The target was the FAD-binding PCMH-type domain of UDP-N-acetylenolpyruvoylglucosamine reductase from Geobacter metallireducens.

Target sequence: KVGGAADFFVTPADRDDLTALLALLAETGTPYLVVGGGYNLLVRDGGIRGVVISLARLDEMTLLAGERVMAGAGVTNRQFVQLLRDRGLGGLEFLCGIPGTVGGALAMNAGAHGGAVVDRVEELLTIRDGEMLQTGRDGLDYGYRFLRLAPGEIIVGATFRLDPA

Starting minibinder: MREFEKAIKAFEKISGGKEALEEFEEIAKLDPDKRDEAYAELLDRLISEKKVGKETLEVFFAILAEMAKKSGDEEALRLAKQIEEILRR

A model of the two together, with the target as the first chain:
Amino acid sequence: KVGGAADFFVTPADRDDLTALLALLAETGTPYLVVGGGYNLLVRDGGIRGVVISLARLDEMTLLAGERVMAGAGVTNRQFVQLLRDRGLGGLEFLCGIPGTVGGALAMNAGAHGGAVVDRVEELLTIRDGEMLQTGRDGLDYGYRFLRLAPGEIIVGATFRLDPA
Amino acid sequence: MREFEKAIKAFEKISGGKEALEEFEEIAKLDPDKRDEAYAELLDRLISEKKVGKETLEVFFAILAEMAKKSGDEEALRLAKQIEEILRR
């Protein structure tokens, strides 16, 4: 029984597929919810079918020069911390105790004493209105346990600047 | 009809342009016994060329089927169900 749950659960294959899915949902007026963000409940009795979108396949991790790592929003915090530990990169160890994904941690600016995840963002990658946006940390509106995004803006990844171990 | 036009616009966007939509329409002109394979070939190409994911196409045609059912458009409903079946193969 689908009481308040969506009619579809979709995991887009990549960022281009996510963009296509979002365009479809916008054009048809189909409500959706991205997993990992706070959500407003879909109204099943009022009639419109809804879609829950998982970003789990946006899970790329790329080592970059200068103690930087690009991580997709679907990367789990466990996977991310393991990569960072294996490469001797510090600053985000607190994520090992936080379940969920990098995207979820970014959306809440998750943190512990000594730091929060957005403090380590060099560049945030999002989608809004069908367009990929890249925003440097100086352009982000964030603070204690929040990262403020525009309506409909979805985090798809970030480049992090870390400390050498 | 208005709802069907929304679906056509959505298909054009997810498939990357008017060319796929035009091909879709041309397939409808084939002998009925050749249409199923031609649709399958088009959809496989869109997926293999990474224009759109299979799950996204499944969502699209499920939405089209629902819109056709509500509007009483039996031809559109049959088409949407045919495509849904092809995608499940």

All structures and outcomes below came from computational prediction, and none was confirmed by experiment.

## Variant 1

Glu19Lys + Ala62Gly was predicted to strengthen binding and became the running best. Binder position 19, in helix 2, had no steady target contact with either charge. In helix 4, Ala62 had rested against target Phe8, which glycine only grazed, and binder Ile14 lost its contact with target Leu24. These losses did not explain the improvement.

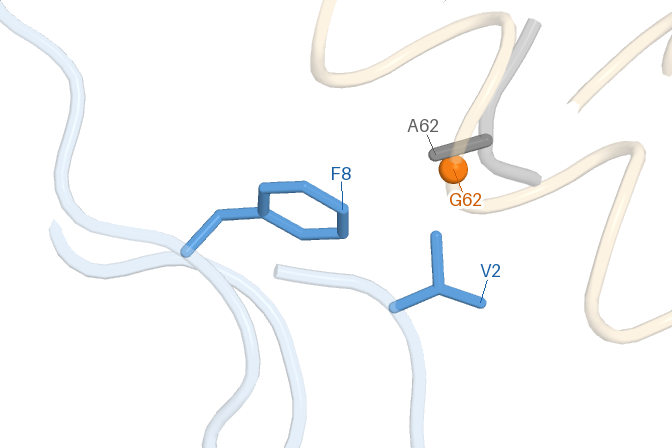
Ala62Gly beside target Val2 and Phe8, with the old side chain gray, the new residue orange and the target residues blue. Only one of the repeated predictions is pictured each time, with dashes for its possible hydrogen bonds; a bond that most other predictions lack is treated as absent in the text.

## Variant 2

With Thr56Ile + Phe60Met, the modelled interaction got much weaker, and no reliable pose emerged. In helix 4 of the running best, Thr56 hydrogen-bonded to target Asp17 and lay against target Leu21, while Phe60 met target Leu24. Isoleucine has no hydroxyl and methionine replaces a rigid ring with a flexible chain, so either mutation could have been responsible.

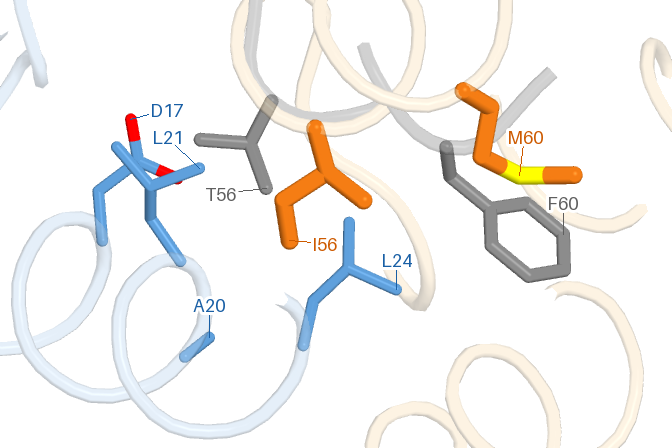
Thr56Ile + Phe60Met with target Asp17, Ala20, Leu21 and Leu24.

## Variant 3

Lys6Tyr + Glu58Phe was predicted to weaken binding sharply. In helix 1, Lys6 had brushed target Glu27, and tyrosine only skimmed target Glu27 and Thr28. In helix 4, Phe58 lost the glutamate's faint contact with target Phe8. Neither new ring found a snug site, although that hardly explained so large a drop.

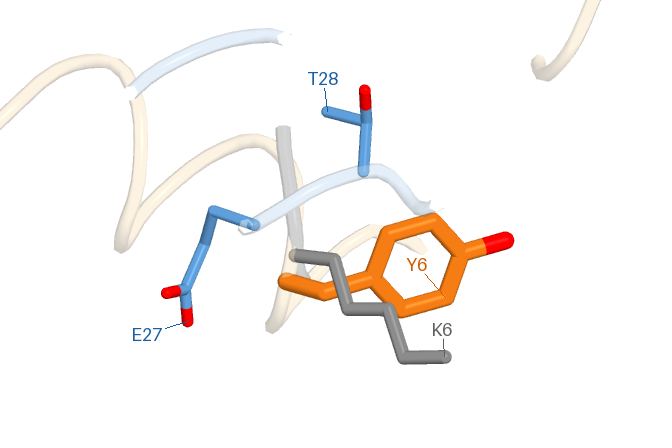
Lys6Tyr near target Glu27 and Thr28.

## Variant 4

Ile14Phe + Glu55Val weakened the modelled interaction. Phe14, in helix 1, reached target Leu24 as well as Ala20, and binder Thr56 and Val59 gained contacts with target Leu21. Val55, in helix 4, stayed against target Val10 but lacked the glutamate's hydrogen bond to the target Thr11 backbone. Binder Gly53 also lost its backbone hydrogen bond to target Asp17. The polar losses may have outweighed the added packing.

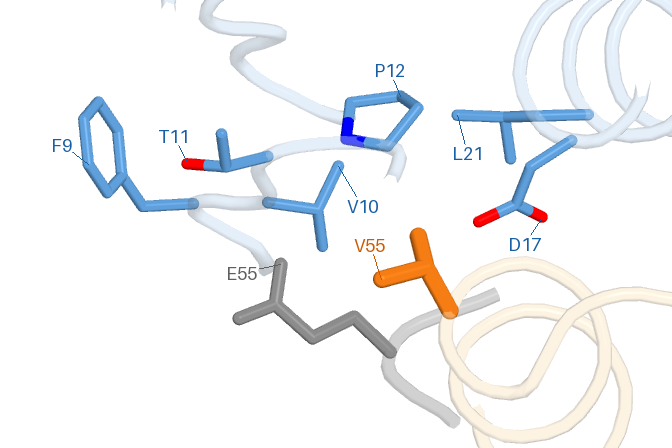
Glu55Val with target residues including Val10, Thr11 and Asp17.

## Variant 5

Predicted binding weakened with Lys9Ser + Ile63Leu. Shortening Lys9 in helix 1 removed most of its contact with target Glu27. In helix 4, Ile63 had sat against target Thr28 and Thr30, whereas leucine met target Phe8 instead. The two side chains are equal in size, so branching may have determined which patch they reached.

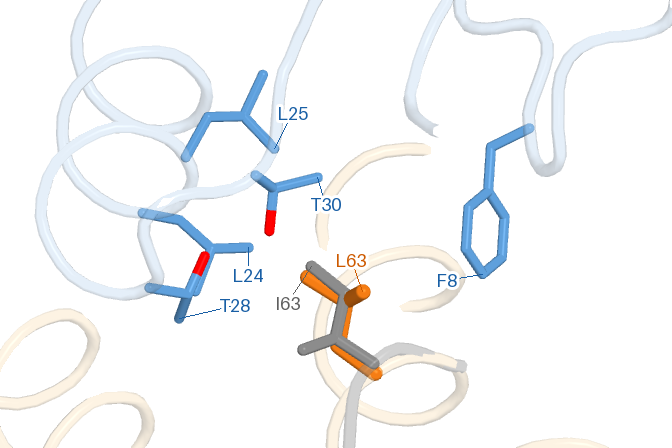
Ile63Leu among target Phe8, Leu24, Leu25, Thr28 and Thr30.

## Variant 6

Ala7Phe + Gly62Ile made the modelled interaction weaker. In helix 1, a glancing contact between Ala7 and target Thr28 gave way to phenylalanine packing against target Leu24. Ile62 pressed on target Phe8, while binder Val59 lost contact with that ring. Bulk at position 62 may have displaced a useful contact.

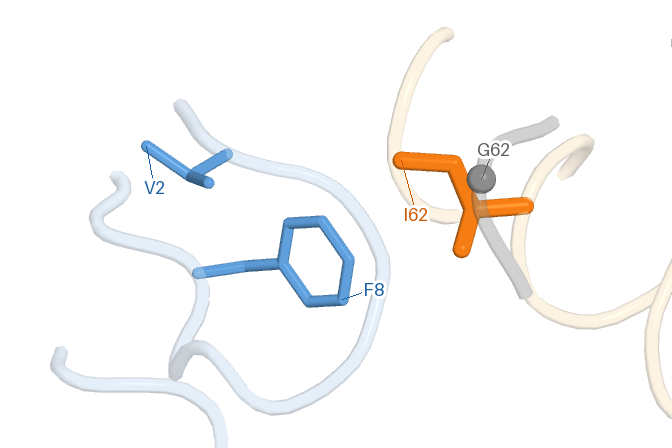
Gly62Ile beside target Val2 and Phe8.

## Variant 7

Glu55Tyr + Ile63Val was predicted to weaken binding greatly, and the binder could not be placed with confidence. Tyrosine removed the carboxylate that had bonded to the target Thr11 backbone, and valine shortened the side chain that had reached target Thr28 and Thr30. Either loss was a plausible cause.

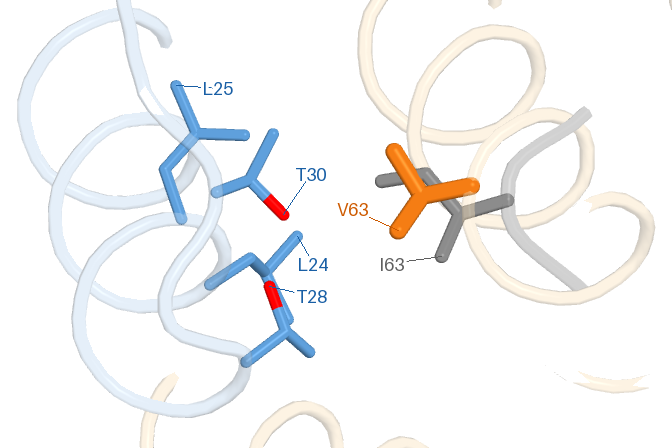
Ile63Val with target Leu24, Leu25, Thr28 and Thr30.

## Variant 8

With Glu12Ala + Ile14Ala, the modelled interaction got much stronger, and both helix 1 mutations joined the running best. Position 12 had no steady target contact before or after, and Ala14 still met target Ala20. Helix 4 made the gains: Glu55 formed a salt bridge with target Arg57, and Val59 reached target Leu21. A smaller residue at 14 may have let the binder settle closer, though neither mutation was tested alone.

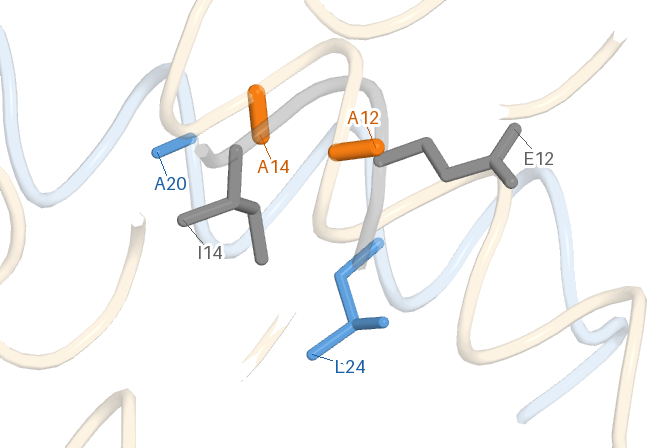
Glu12Ala + Ile14Ala with target Ala20 and Leu24.

## Variant 9

Phe60Thr + Met67Lys left predicted binding far weaker than in the new running best, with no dependable pose. These helix 4 residues had covered target Leu24 and Thr28, respectively. A small polar side chain and a charged one probably made poor substitutes for that nonpolar packing.

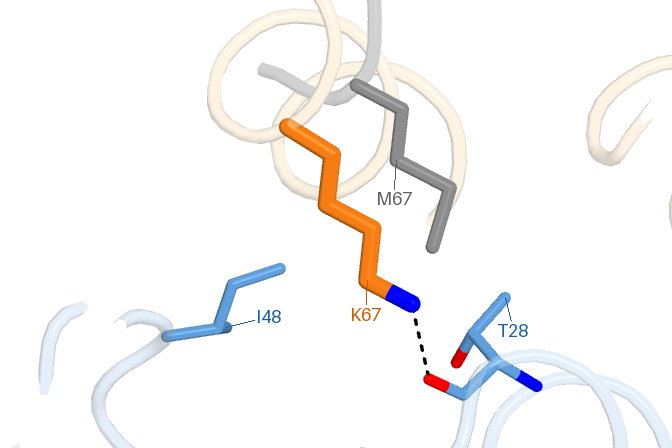
Met67Lys near target Thr28 and Ile48.

## Variant 10

Lys51Arg + Phe61Arg greatly weakened the modelled interaction. Neither loop position 51 nor helix 4 position 61 held a steady target contact before or after. Binder Glu58 gained packing against target Phe8, but binder Glu55 lost its salt bridge to target Arg57. The effect seemed indirect, perhaps arising through the binder's own fold.

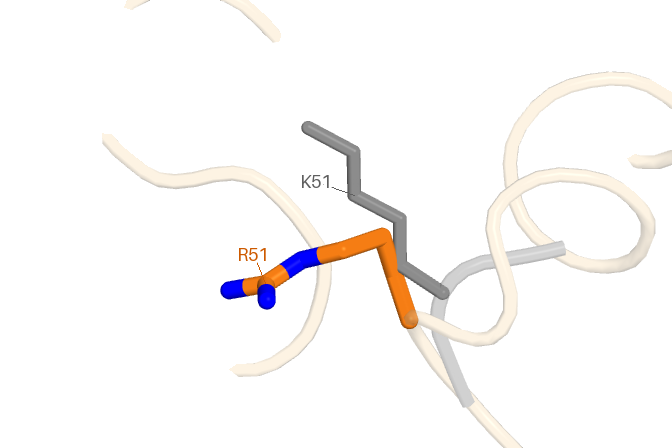
Lys51Arg, with no target residue close enough to draw.

## Variant 11

Lys51Arg + Gly53Ser was predicted to weaken binding substantially. Arg51 came within grazing distance of target Asp16 and Asp17. In the same loop, Ser53 kept the backbone hydrogen bond to target Asp17 and added another through its hydroxyl. The added contacts left the decline unexplained.

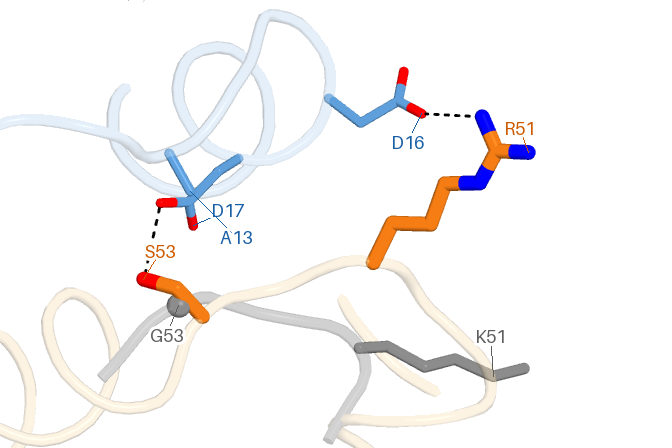
Lys51Arg + Gly53Ser near target Ala13, Asp16 and Asp17.

## Variant 12

For Gly53Ser + Phe61Arg, the modelled interaction got far weaker. Ser53 bonded to target Asp17 through its side chain, but the backbone bond was gone. Arg61 brushed target Phe8, while binder Glu58 and Val59 gained packing with target Phe8 and Val51, respectively. The lost bond could not be a general explanation, since variant 11 had retained it and also fared badly.

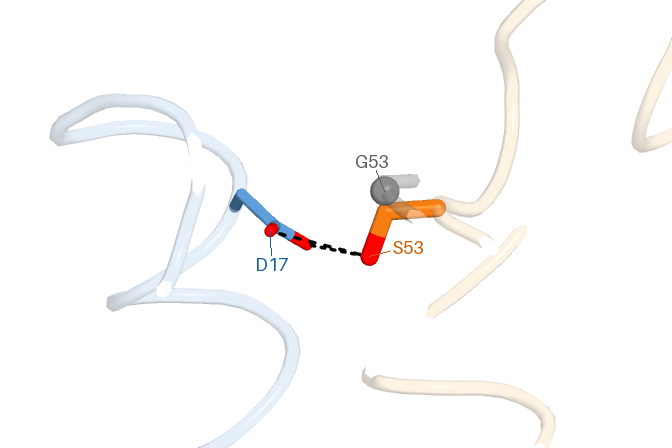
Gly53Ser beside target Asp17.

## Variant 13

Ile27Ala + Gly53Ser was predicted to weaken binding. Binder position 27, in helix 2, stayed off the interface, and Ser53 bonded to target Asp17 through both backbone and hydroxyl. The pose shifted: binder Phe11 replaced Ala14 against target Ala20, Ile63 reached target Phe8, and Val59 left target Leu21. All three Ser53 variants fell behind, suggesting that the loop favored glycine's backbone freedom, although each carried a second mutation.

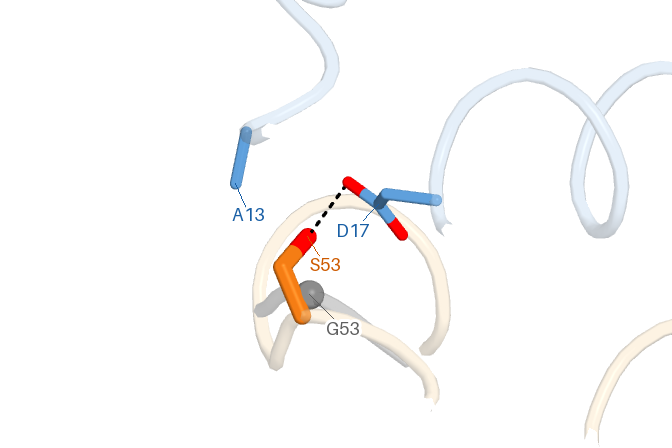
Gly53Ser with target Ala13 and Asp17.

## Variant 14

Lys51Arg + Phe60Ala produced a much weaker modelled interaction. Position 51 still lacked a steady target contact, and alanine scarcely reached target Leu24, where Phe60 had packed. Losing that hydrophobic cover was a likely cause, but Lys51Arg had also appeared in two earlier large declines.

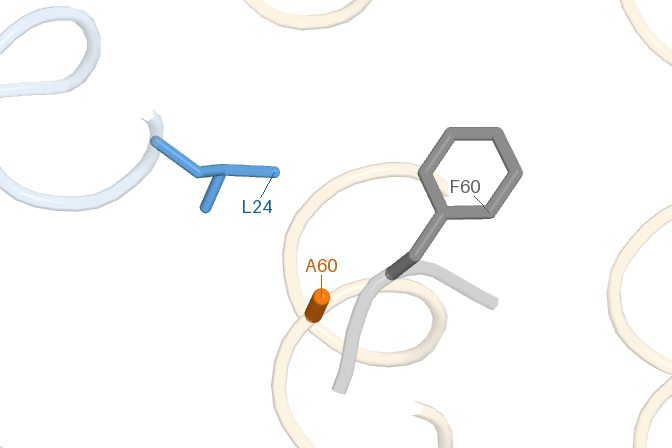
Phe60Ala beside target Leu24.

## Variant 15

Predicted binding weakened steeply with Glu58Met + Glu66Arg. In helix 4, Met58 lost a light contact with target Phe8, and Arg66 exchanged packing against target Val2 for a salt bridge to target Asp7. Binder Ile63 gained target Phe8 but lost target Leu24, and binder Val59 lost target Leu21. The new charge pair apparently could not offset the disturbed packing.

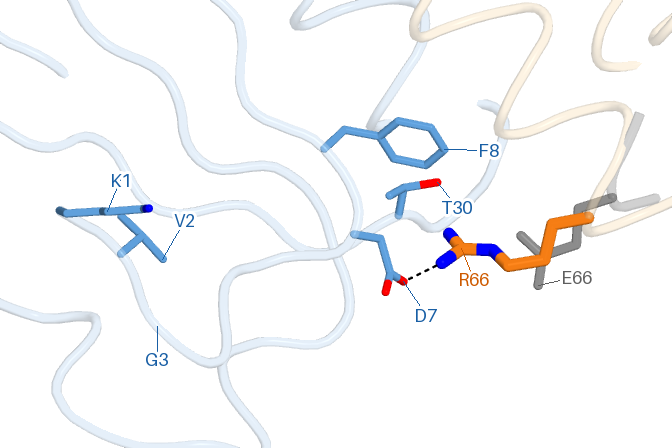
Glu66Arg with target residues including Val2, Asp7 and Phe8.

## Variant 16

Phe11Leu + Val59Lys made the modelled interaction far weaker and left the pose uncertain. Phe11, in helix 1, had only skimmed target Leu24, whereas Val59 had nestled against target Phe8 and Leu21. Placing a charge in that nonpolar patch seemed the likelier problem.

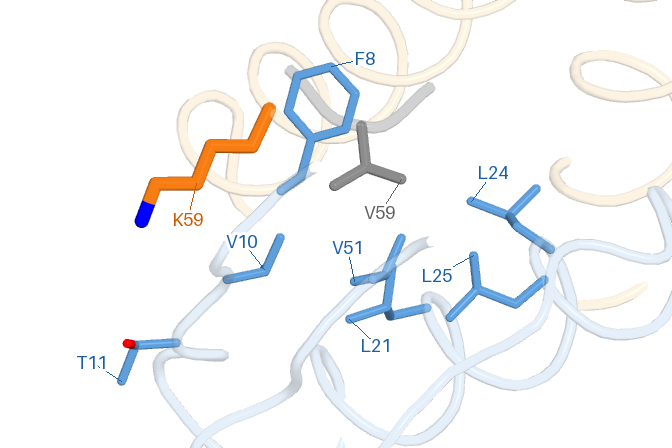
Val59Lys among target residues including Phe8, Val10, Leu21 and Val51.

## Variant 17

Gly53Lys + Glu55Trp was predicted to weaken binding severely, and no convincing complex was found. Tryptophan could not reproduce the Glu55 carboxylate's bonds to target Thr11 and Arg57. Lysine may also have strained the loop where Gly53 had bonded to target Asp17.

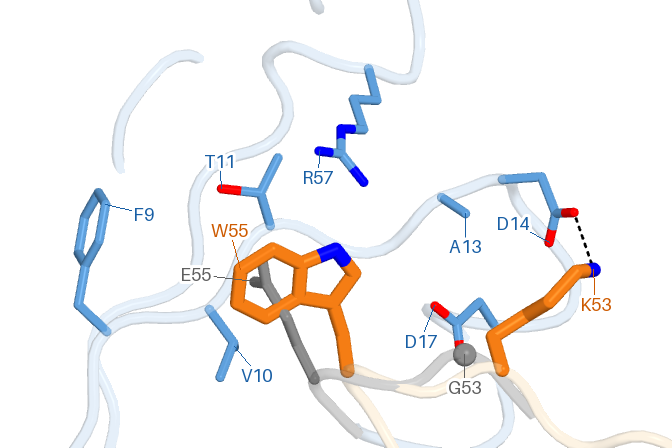
Gly53Lys + Glu55Trp with target residues including Thr11, Asp17 and Arg57.

## Overall best

Variant 8 was the overall best, carrying Glu12Ala + Ile14Ala + Glu19Lys + Ala62Gly. Its interface was modelled with confidence, and its predicted binding was much stronger than that of the starting design.

Final sequence: MREFEKAIKAFAKASGGKKALEEFEEIAKLDPDKRDEAYAELLDRLISEKKVGKETLEVFFGILAEMAKKSGDEEALRLAKQIEEILRR

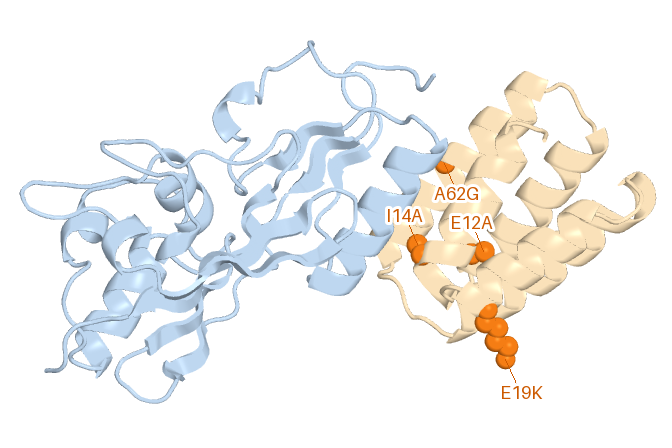
The final complex, with the target pale blue, the binder pale orange and side chains that differ from the start as orange spheres.

## What the predictions favored

Because mutations came in pairs, preferences at single positions remained inferences. Binder helix 4 carried most of the interface, and the predictions favored nonpolar side chains along its middle and end: Val59 against target Phe8 and Leu21, Phe60 against target Leu24, Ile63 against target Leu24, Thr28 and Thr30, and Met67 against target Thr28. Binder Glu66 added packing with target Val2.

Near the start of that helix they favored polar anchors: the Gly53 backbone and Thr56 hydroxyl for target Asp17, and the Glu55 carboxylate for target Arg57 and the Thr11 backbone. Small residues suited the flanks, with Ala10 against target Leu24 and Glu27, Ala14 against target Ala20, and Gly62 beside target Phe8.

The predictions disfavored variants that put charge into the nonpolar face, shrank Phe60, replaced the polar anchors or added bulk at binder positions 14 and 62. An extra ring contact, hydrogen bond or salt bridge was no guarantee of improvement, especially when existing contacts were lost with it.